# Antibody substitutions against a LAGLIDADG endonuclease

Target, a LAGLIDADG endonuclease from Bacillaceae (residues unprefixed): MITIERVSKVLNHFNIAFTENAVIGLLATWILEKSPRIENGYYSRNTKYGYSVNVDSLMNFLLNRGFTEKEIKEIISA

Starting Fv (heavy chain H:, light chain L:, each numbered sequentially): VH: QVQLVQSGAEVKKPGSSVKVSCEASGVTSSNNVISWVRQAPGQGLEWMGGILQIFQIANYAQKFQGRVTITADGLTSTVYMELSRLRSEDTAVYFCARPLQLDGYISFPFDIWGQGTMVTVSA VL: DIQMTQSPSSLSASVGDRVTITCRASQSVSIDLNWYQQKPGKAPSLLIFSADDLASGVPSRFSGSGSGTDFTLTISSLQPEDFATYYCQQEDRSPPTFGQGTKVEIK

The predicted pose of the binder on its target:
Amino acid sequence: MITIERVSKVLNHFNIAFTENAVIGLLATWILEKSPRIENGYYSRNTKYGYSVNVDSLMNFLLNRGFTEKEIKEIISA
Amino acid sequence: QVQLVQSGAEVKKPGSSVKVSCEASGVTSSNNVISWVRQAPGQGLEWMGGILQIFQIANYAQKFQGRVTITADGLTSTVYMELSRLRSEDTAVYFCARPLQLDGYISFPFDIWGQGTMVTVSA
Amino acid sequence: DIQMTQSPSSLSASVGDRVTITCRASQSVSIDLNWYQQKPGKAPSLLIFSADDLASGVPSRFSGSGSGTDFTLTISSLQPEDFATYYCQQEDRSPPTFGQGTKVEIK
């Protein structure tokens, strides 16, 4: 799982998107997918840091744009 | 503030295509997402797909995959939905809608809607 | 696809009545549940998002509750302008899907 903030930095590295708003647009179109929310007494309500992006959807998005799995993994782990 | 204005009603024959436009007016937002939702007469609402204009990338509901194409004019605030191989079951009002997109929110309800475009498919 | 089922399909009520509409998802949608109002010949309008958050400009007589699979829209005191059809919609996973609607009619 990966935060919206982190996704924006990853996409910025690849010169695709420069803002968290762009990542929100990718989620709002279902091009990127939300991660399952954490259940419990804690909130999984709509905070920008309380919700995660499905990392496999990010990987697929970047692969479809011509980047290699190796490149993508290096940036995600940095 | 933002208004979505759609093209006028259309009457089409089975087997043809329709292209409906949706133009944003008023204060433009930085993030240009438009979804298409249709409603058959007396029926509920059905999401068809959406587009993120900045990337010119669309996503479609599986039911419509292969028949629907959503595009955007790179120079204007206009989005188009084209539905091909029309059948009588495609008779519906077609809405464009803008999802809510606020910082700190991971909720994308359809906040602003176009007025709807009636498409009638009949022999 | 996640099926959304509303109850009842229609109801008749008087001005001032408390109205409750339920929505059930075929699998958990967390709190990713929205409610819309639609009047004849008009586009839907957003009432509630994230299960219980009121949209801008929506009167406080509207409230939402629930999580997981079972959700409720409540109108605490029905007004003449509330006679409409109401739809729930999940946005937990693609594709977003809507309930079949609940028509609220004047008695």

All structures here are modeled, and all effects on binding are estimates untested by experiment.

## H:G104→N/H:I106→E/L:S30→Q/L:E91→L

Q: With the starting Fv as the template, or running best, does predicted binding survive these substitutions?

A: Yes, essentially intact, and the template stays. H:E106 gives up isoleucine's packing on I4, K34 and Y51, while L:L91 keeps W30 but loses the salt bridge to K34. New contacts may compensate: L:Q30 meets P36, Y43 and the R37 backbone, and L:D53 pairs with R45.

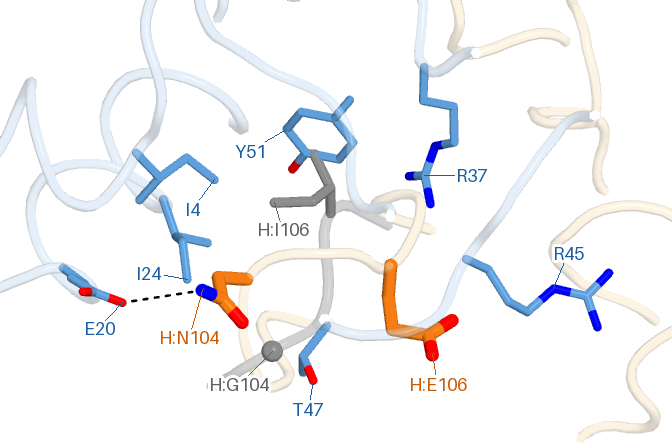
H:I106→E/H:G104→N near I4, T47 and Y51, with old side chains gray, new ones orange and target residues blue. In every panel, a dashed line is a polar contact in that particular model; the discussion ignores those that don't recur across predictions.

## H:N31→S/H:V33→W/H:I51→V/H:Y105→W

Q: Compared with the template, does this design improve binding?

A: No, predicted binding declines. H:W33 still covers G25 and A28 but trades T29 for I24, and H:W105 loses tyrosine's contact with N46. The other two positions only graze the target, so the bulky tryptophans are the likelier cause.

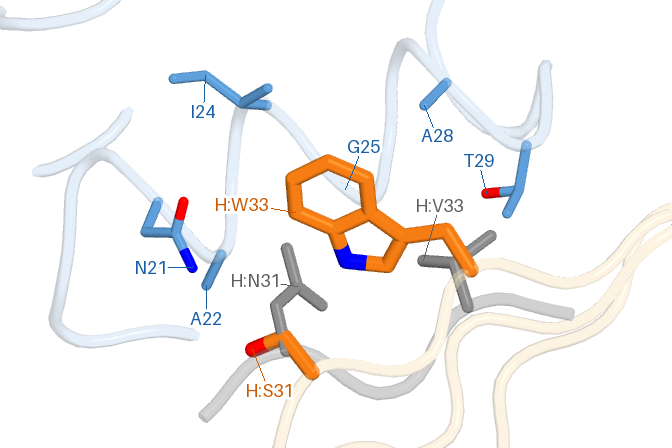
H:V33→W/H:N31→S beside N21, I24, G25, A28 and T29.

## H:S30→N/H:F55→W

Q: Is this design worth pursuing?

A: Not for predicted binding, which is about unchanged, so the template stays. H:W55 rests against F18 instead of I16 and A17, plausibly an even exchange of nonpolar surface. H:N30 loses only a faint touch on N21.

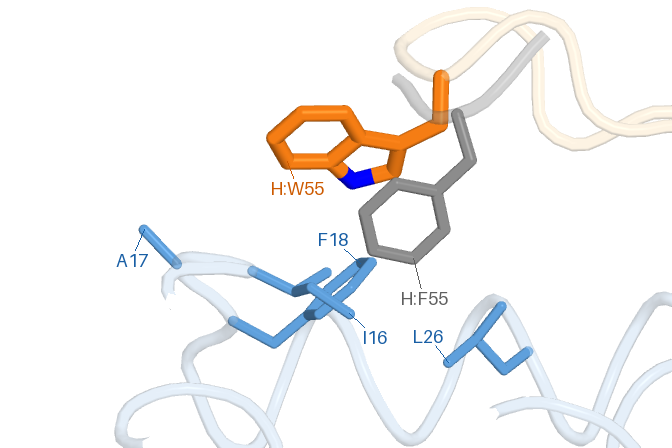
H:F55→W with I16, A17 and F18.

## H:S30→G/H:P99→K/L:D32→N/L:D92→E

Q: Would these substitutions make a stronger or weaker binder?

A: Weaker, by prediction. L:D32 forms salt bridges with K34 and R37 and a hydrogen bond with Y51, whereas neutral asparagine merely brushes K34. H:D103 also ends up near the like-charged E20. These changes probably outweigh H:K99's new hydrogen bond to the A28 backbone.

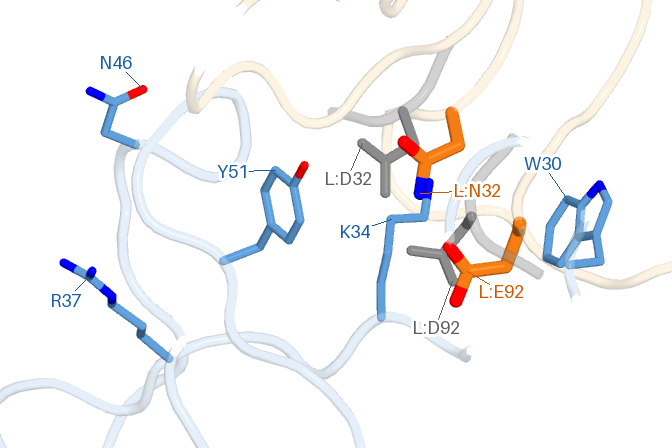
L:D32→N/L:D92→E near W30, K34, R37 and Y51.

## H:N59→W/L:D32→Q

Q: Does binding survive this pair intact?

A: No, it is predicted to weaken. L:Q32 hydrogen-bonds to K34 but cannot replace the salt bridges, again suggesting that charge matters here. H:W59 adds packing against W30 yet loses asparagine's bond to the T29 backbone, so either substitution could be responsible.

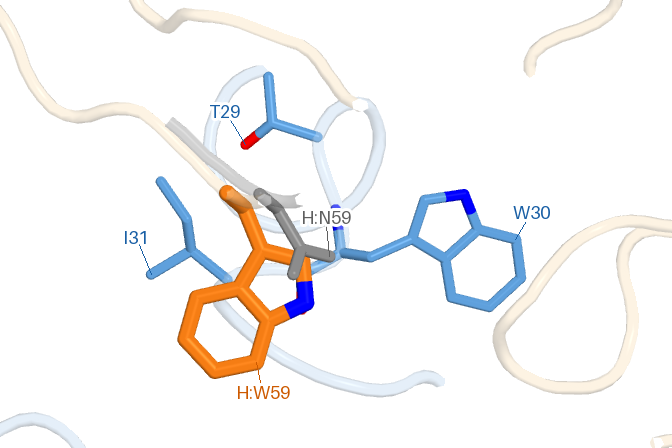
H:N59→W beside T29, W30 and I31.

## H:I57→L/L:E91→D

Q: Does this version bind better than the template?

A: Yes, predicted binding improves, and it becomes the template. H:L57 keeps I31 and reaches F61, while the shorter L:D91 preserves glutamate's contacts with W30 and K34. The pose shifts, bringing H:Y105 against N21, I24 and K48. The gain may come from this overall refitting.

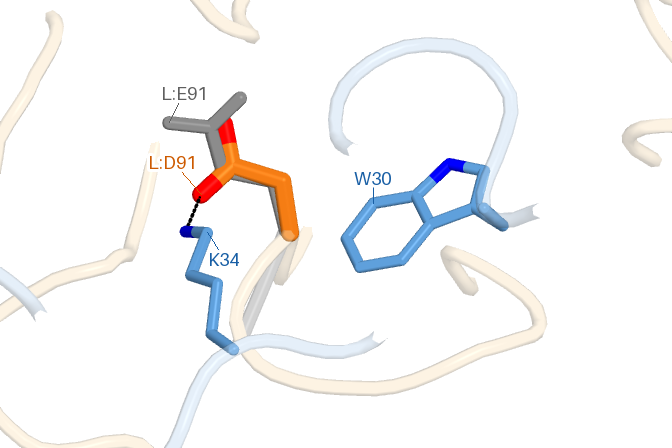
L:E91→D with W30 and K34.

## H:L57→I/H:D103→L/L:S30→A/L:R93→I

Q: Is this combination worth pursuing for binding?

A: No, it is expected to bind worse. H:I57 adds L26 and H:L103 finds Y49, but L:A30 loses Y43. As the antibody shifts, H:V33 leaves A28 and H:Y105 leaves N21 and I24. These mixed changes point to no single cause.

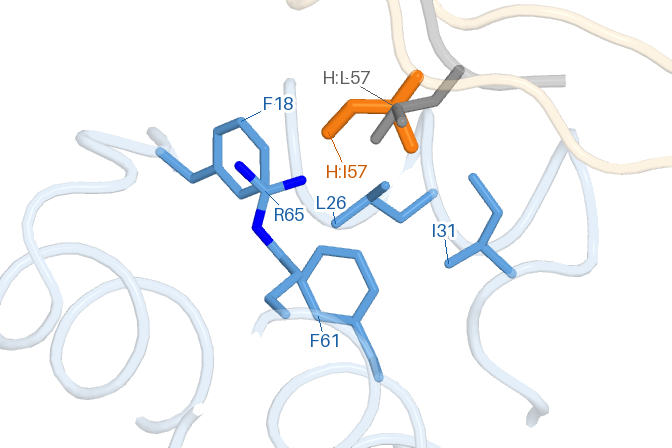
H:L57→I among L26, I31 and F61.

## H:G50→Y/H:Y105→D

Q: Would you call this design a stronger or weaker binder?

A: Far weaker, in the model. H:D105 pairs with R37 but abandons tyrosine's contacts with N21, I24 and K48. H:Y50 puts a large ring against T29 and may force the accompanying shift in pose, in which both H:W47 and H:N59 lose their hold on W30.

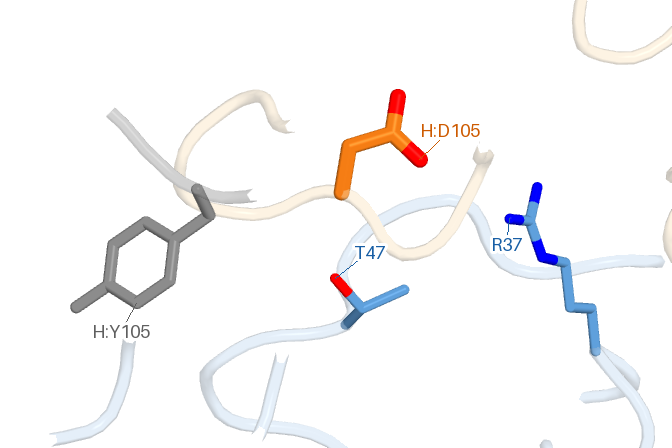
H:Y105→D near R37 and T47, with the old binder laid onto the new pose.

## H:S107→L/L:S94→G

Q: Does binding survive the replacement of these serines?

A: Yes, and it is predicted to improve, making this the template. H:L107 lies against Y49, a suitable aromatic partner for leucine, where serine only skims A28. L:G94 exchanges W30 packing for a backbone hydrogen bond to E33, perhaps helped by glycine's flexibility. H:L102 also gains Y49 and L:I31 gains K48, although H:Y105 loses contacts.

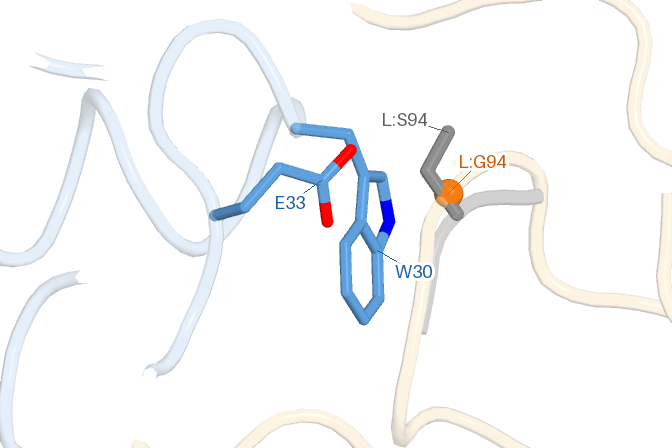
L:S94→G beside W30 and E33.

## H:L107→V/L:P96→Y

Q: Is binding improved over the template?

A: No, predicted binding is on a par, and the template stays. The pose moves, and both the shorter H:V107 and H:L102 leave Y49. In possible compensation, L:Y96 retains W30 and hydrogen-bonds to the A28 backbone, while the backbones of H:G104 and H:I106 bond to N21.

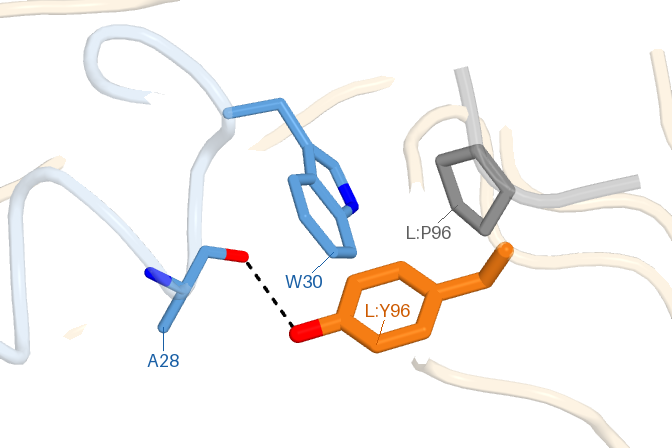
L:P96→Y with A28 and W30.

## H:G50→S/H:F55→Y/H:L57→M/H:G104→E

Q: Are these substitutions worth pursuing for binding?

A: Yes, the design is predicted to bind better and becomes the template. H:Y55 keeps its ring on A17 and A22 and adds a hydrogen bond to the F18 backbone. H:S50 settles against T29, apparently fitting where tyrosine may be too large. H:M57, like leucine, makes only glancing contacts, and H:E104 has no lasting ones. The first two substitutions look likeliest to help, though neither is tested alone.

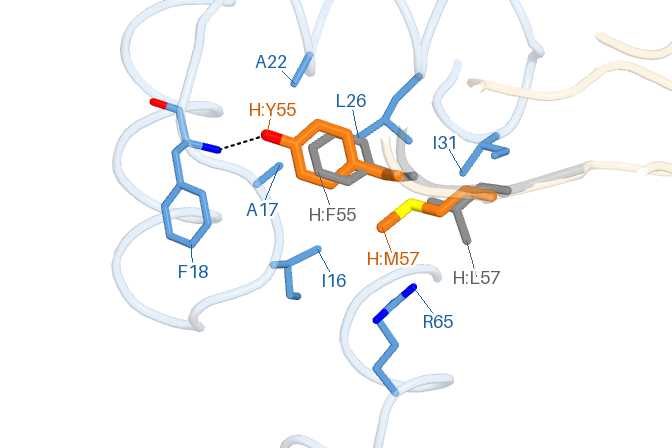
H:F55→Y/H:L57→M near A17, F18, A22 and I31.

## L:S50→Y/L:D53→V

Q: Does binding come through these substitutions intact?

A: No, computed binding weakens. L:V53 cannot make aspartate's salt bridge to K48 or its hydrogen bond to Y49, and L:Y50 loses a backbone bond to K48. H:L102, H:L107 and L:I31 also release this loop, suggesting that the polar contacts position it for packing.

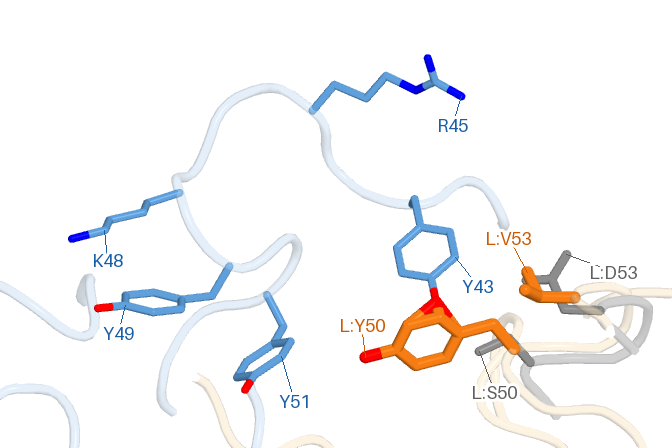
L:S50→Y/L:D53→V with R45, K48 and Y49.

## H:V33→S/H:S35→F

Q: Compared with the template, does this pair improve binding?

A: No, predicted binding declines sharply. H:V33 fits against G25, A28 and T29, which the smaller, polar serine hardly reaches. H:F35 gains A28, but H:F110 loses W30. Lost nonpolar packing and crowding by the new ring are both plausible causes.

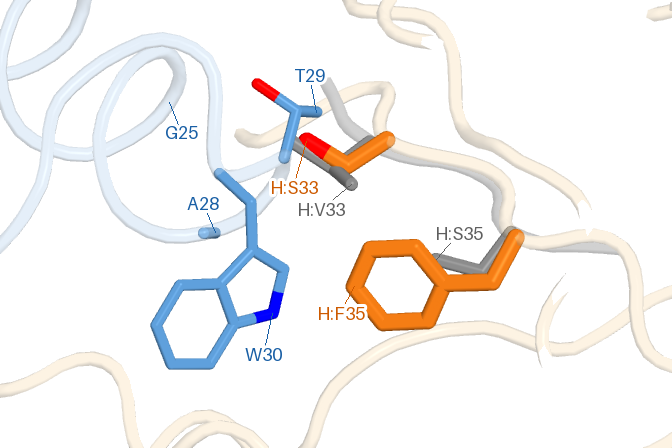
H:V33→S/H:S35→F beside G25, A28, T29 and W30.

## H:L52→N/H:L102→P

Q: Does replacing these leucines improve on the template?

A: No, modeled binding falls. Polar H:N52 only brushes G25 and L26, which leucine covers, and H:P102 loses Y49. Proline may also reshape its loop, since H:I106 and H:F108 lose contacts with Y51. H:Y55's bond to F18 disappears too.

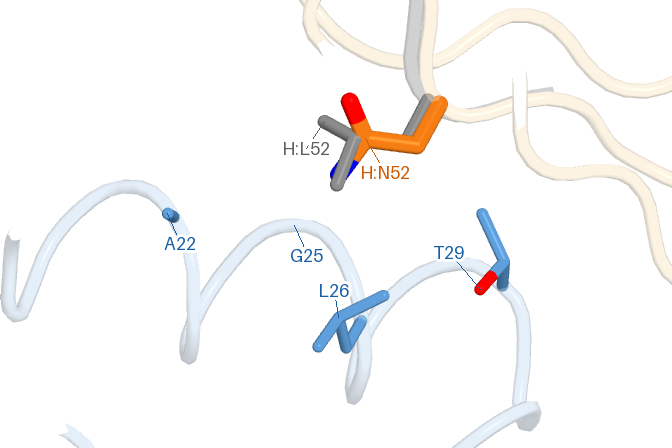
H:L52→N near A22, G25, L26 and T29.

## L:D92→L/L:P96→L

Q: Is this design worth pursuing for binding?

A: No, it is predicted to bind worse. L:L92 gains packing against K34, and L:L96 keeps proline's contact with W30, so the contacts do not explain the decline. Removing an acid near K34 or a loop-stiffening proline might contribute.

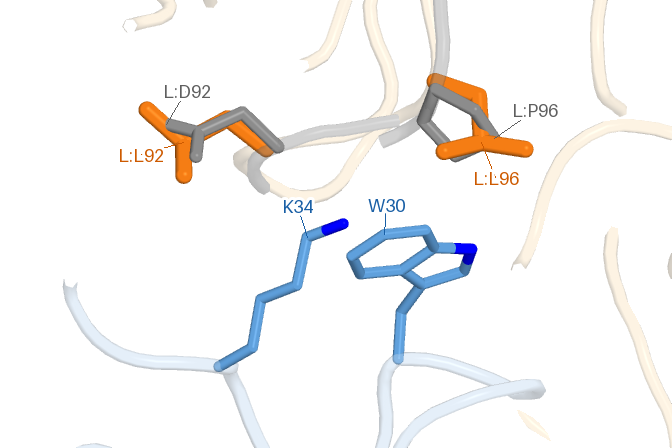
L:D92→L/L:P96→L with W30 and K34.

## What the predictions favor

The best design carries H:G50→S/H:F55→Y/H:I57→M/H:G104→E/H:S107→L/L:E91→D/L:S94→G. It is predicted to bind far better than the starting Fv, with a confidently modeled interface.

Its sequence: VH: QVQLVQSGAEVKKPGSSVKVSCEASGVTSSNNVISWVRQAPGQGLEWMGSILQIYQMANYAQKFQGRVTITADGLTSTVYMELSRLRSEDTAVYFCARPLQLDEYILFPFDIWGQGTMVTVSA VL: DIQMTQSPSSLSASVGDRVTITCRASQSVSIDLNWYQQKPGKAPSLLIFSADDLASGVPSRFSGSGSGTDFTLTISSLQPEDFATYYCQQDDRGPPTFGQGTKVEIK

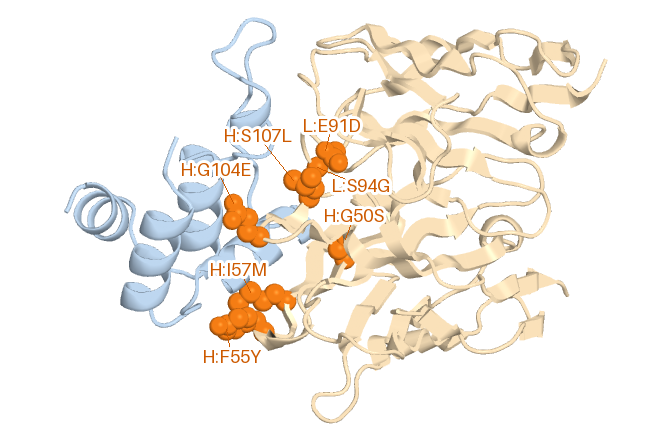
The final complex, with the target pale blue, the binder pale orange and substituted side chains as orange spheres.

Along the target's G25–T29 helix, the predictions favor aliphatic side chains at H:V33 and H:L52 and a small one at H:S50. H:Y55 and H:N59 supply hydrogen bonds to the nearby target backbone, while H:W47, H:F108, H:F110 and L:P96 surround W30. The target's lysines are best met by acids: L:D32 and L:D91 for K34, and L:D52 and L:D53 for K48. Y49 takes nonpolar packing from H:L102, H:Y105 and H:L107.

Because substitutions always come in groups, individual preferences are inferences. Losing the charge of L:D91 or some Y49 packing appears tolerable when other contacts form. The predictions favor designs that avoid neutralizing L:D32 or L:D53, making H:V33 or H:L52 polar, or placing large rings at heavy-chain positions 33, 35 and 50.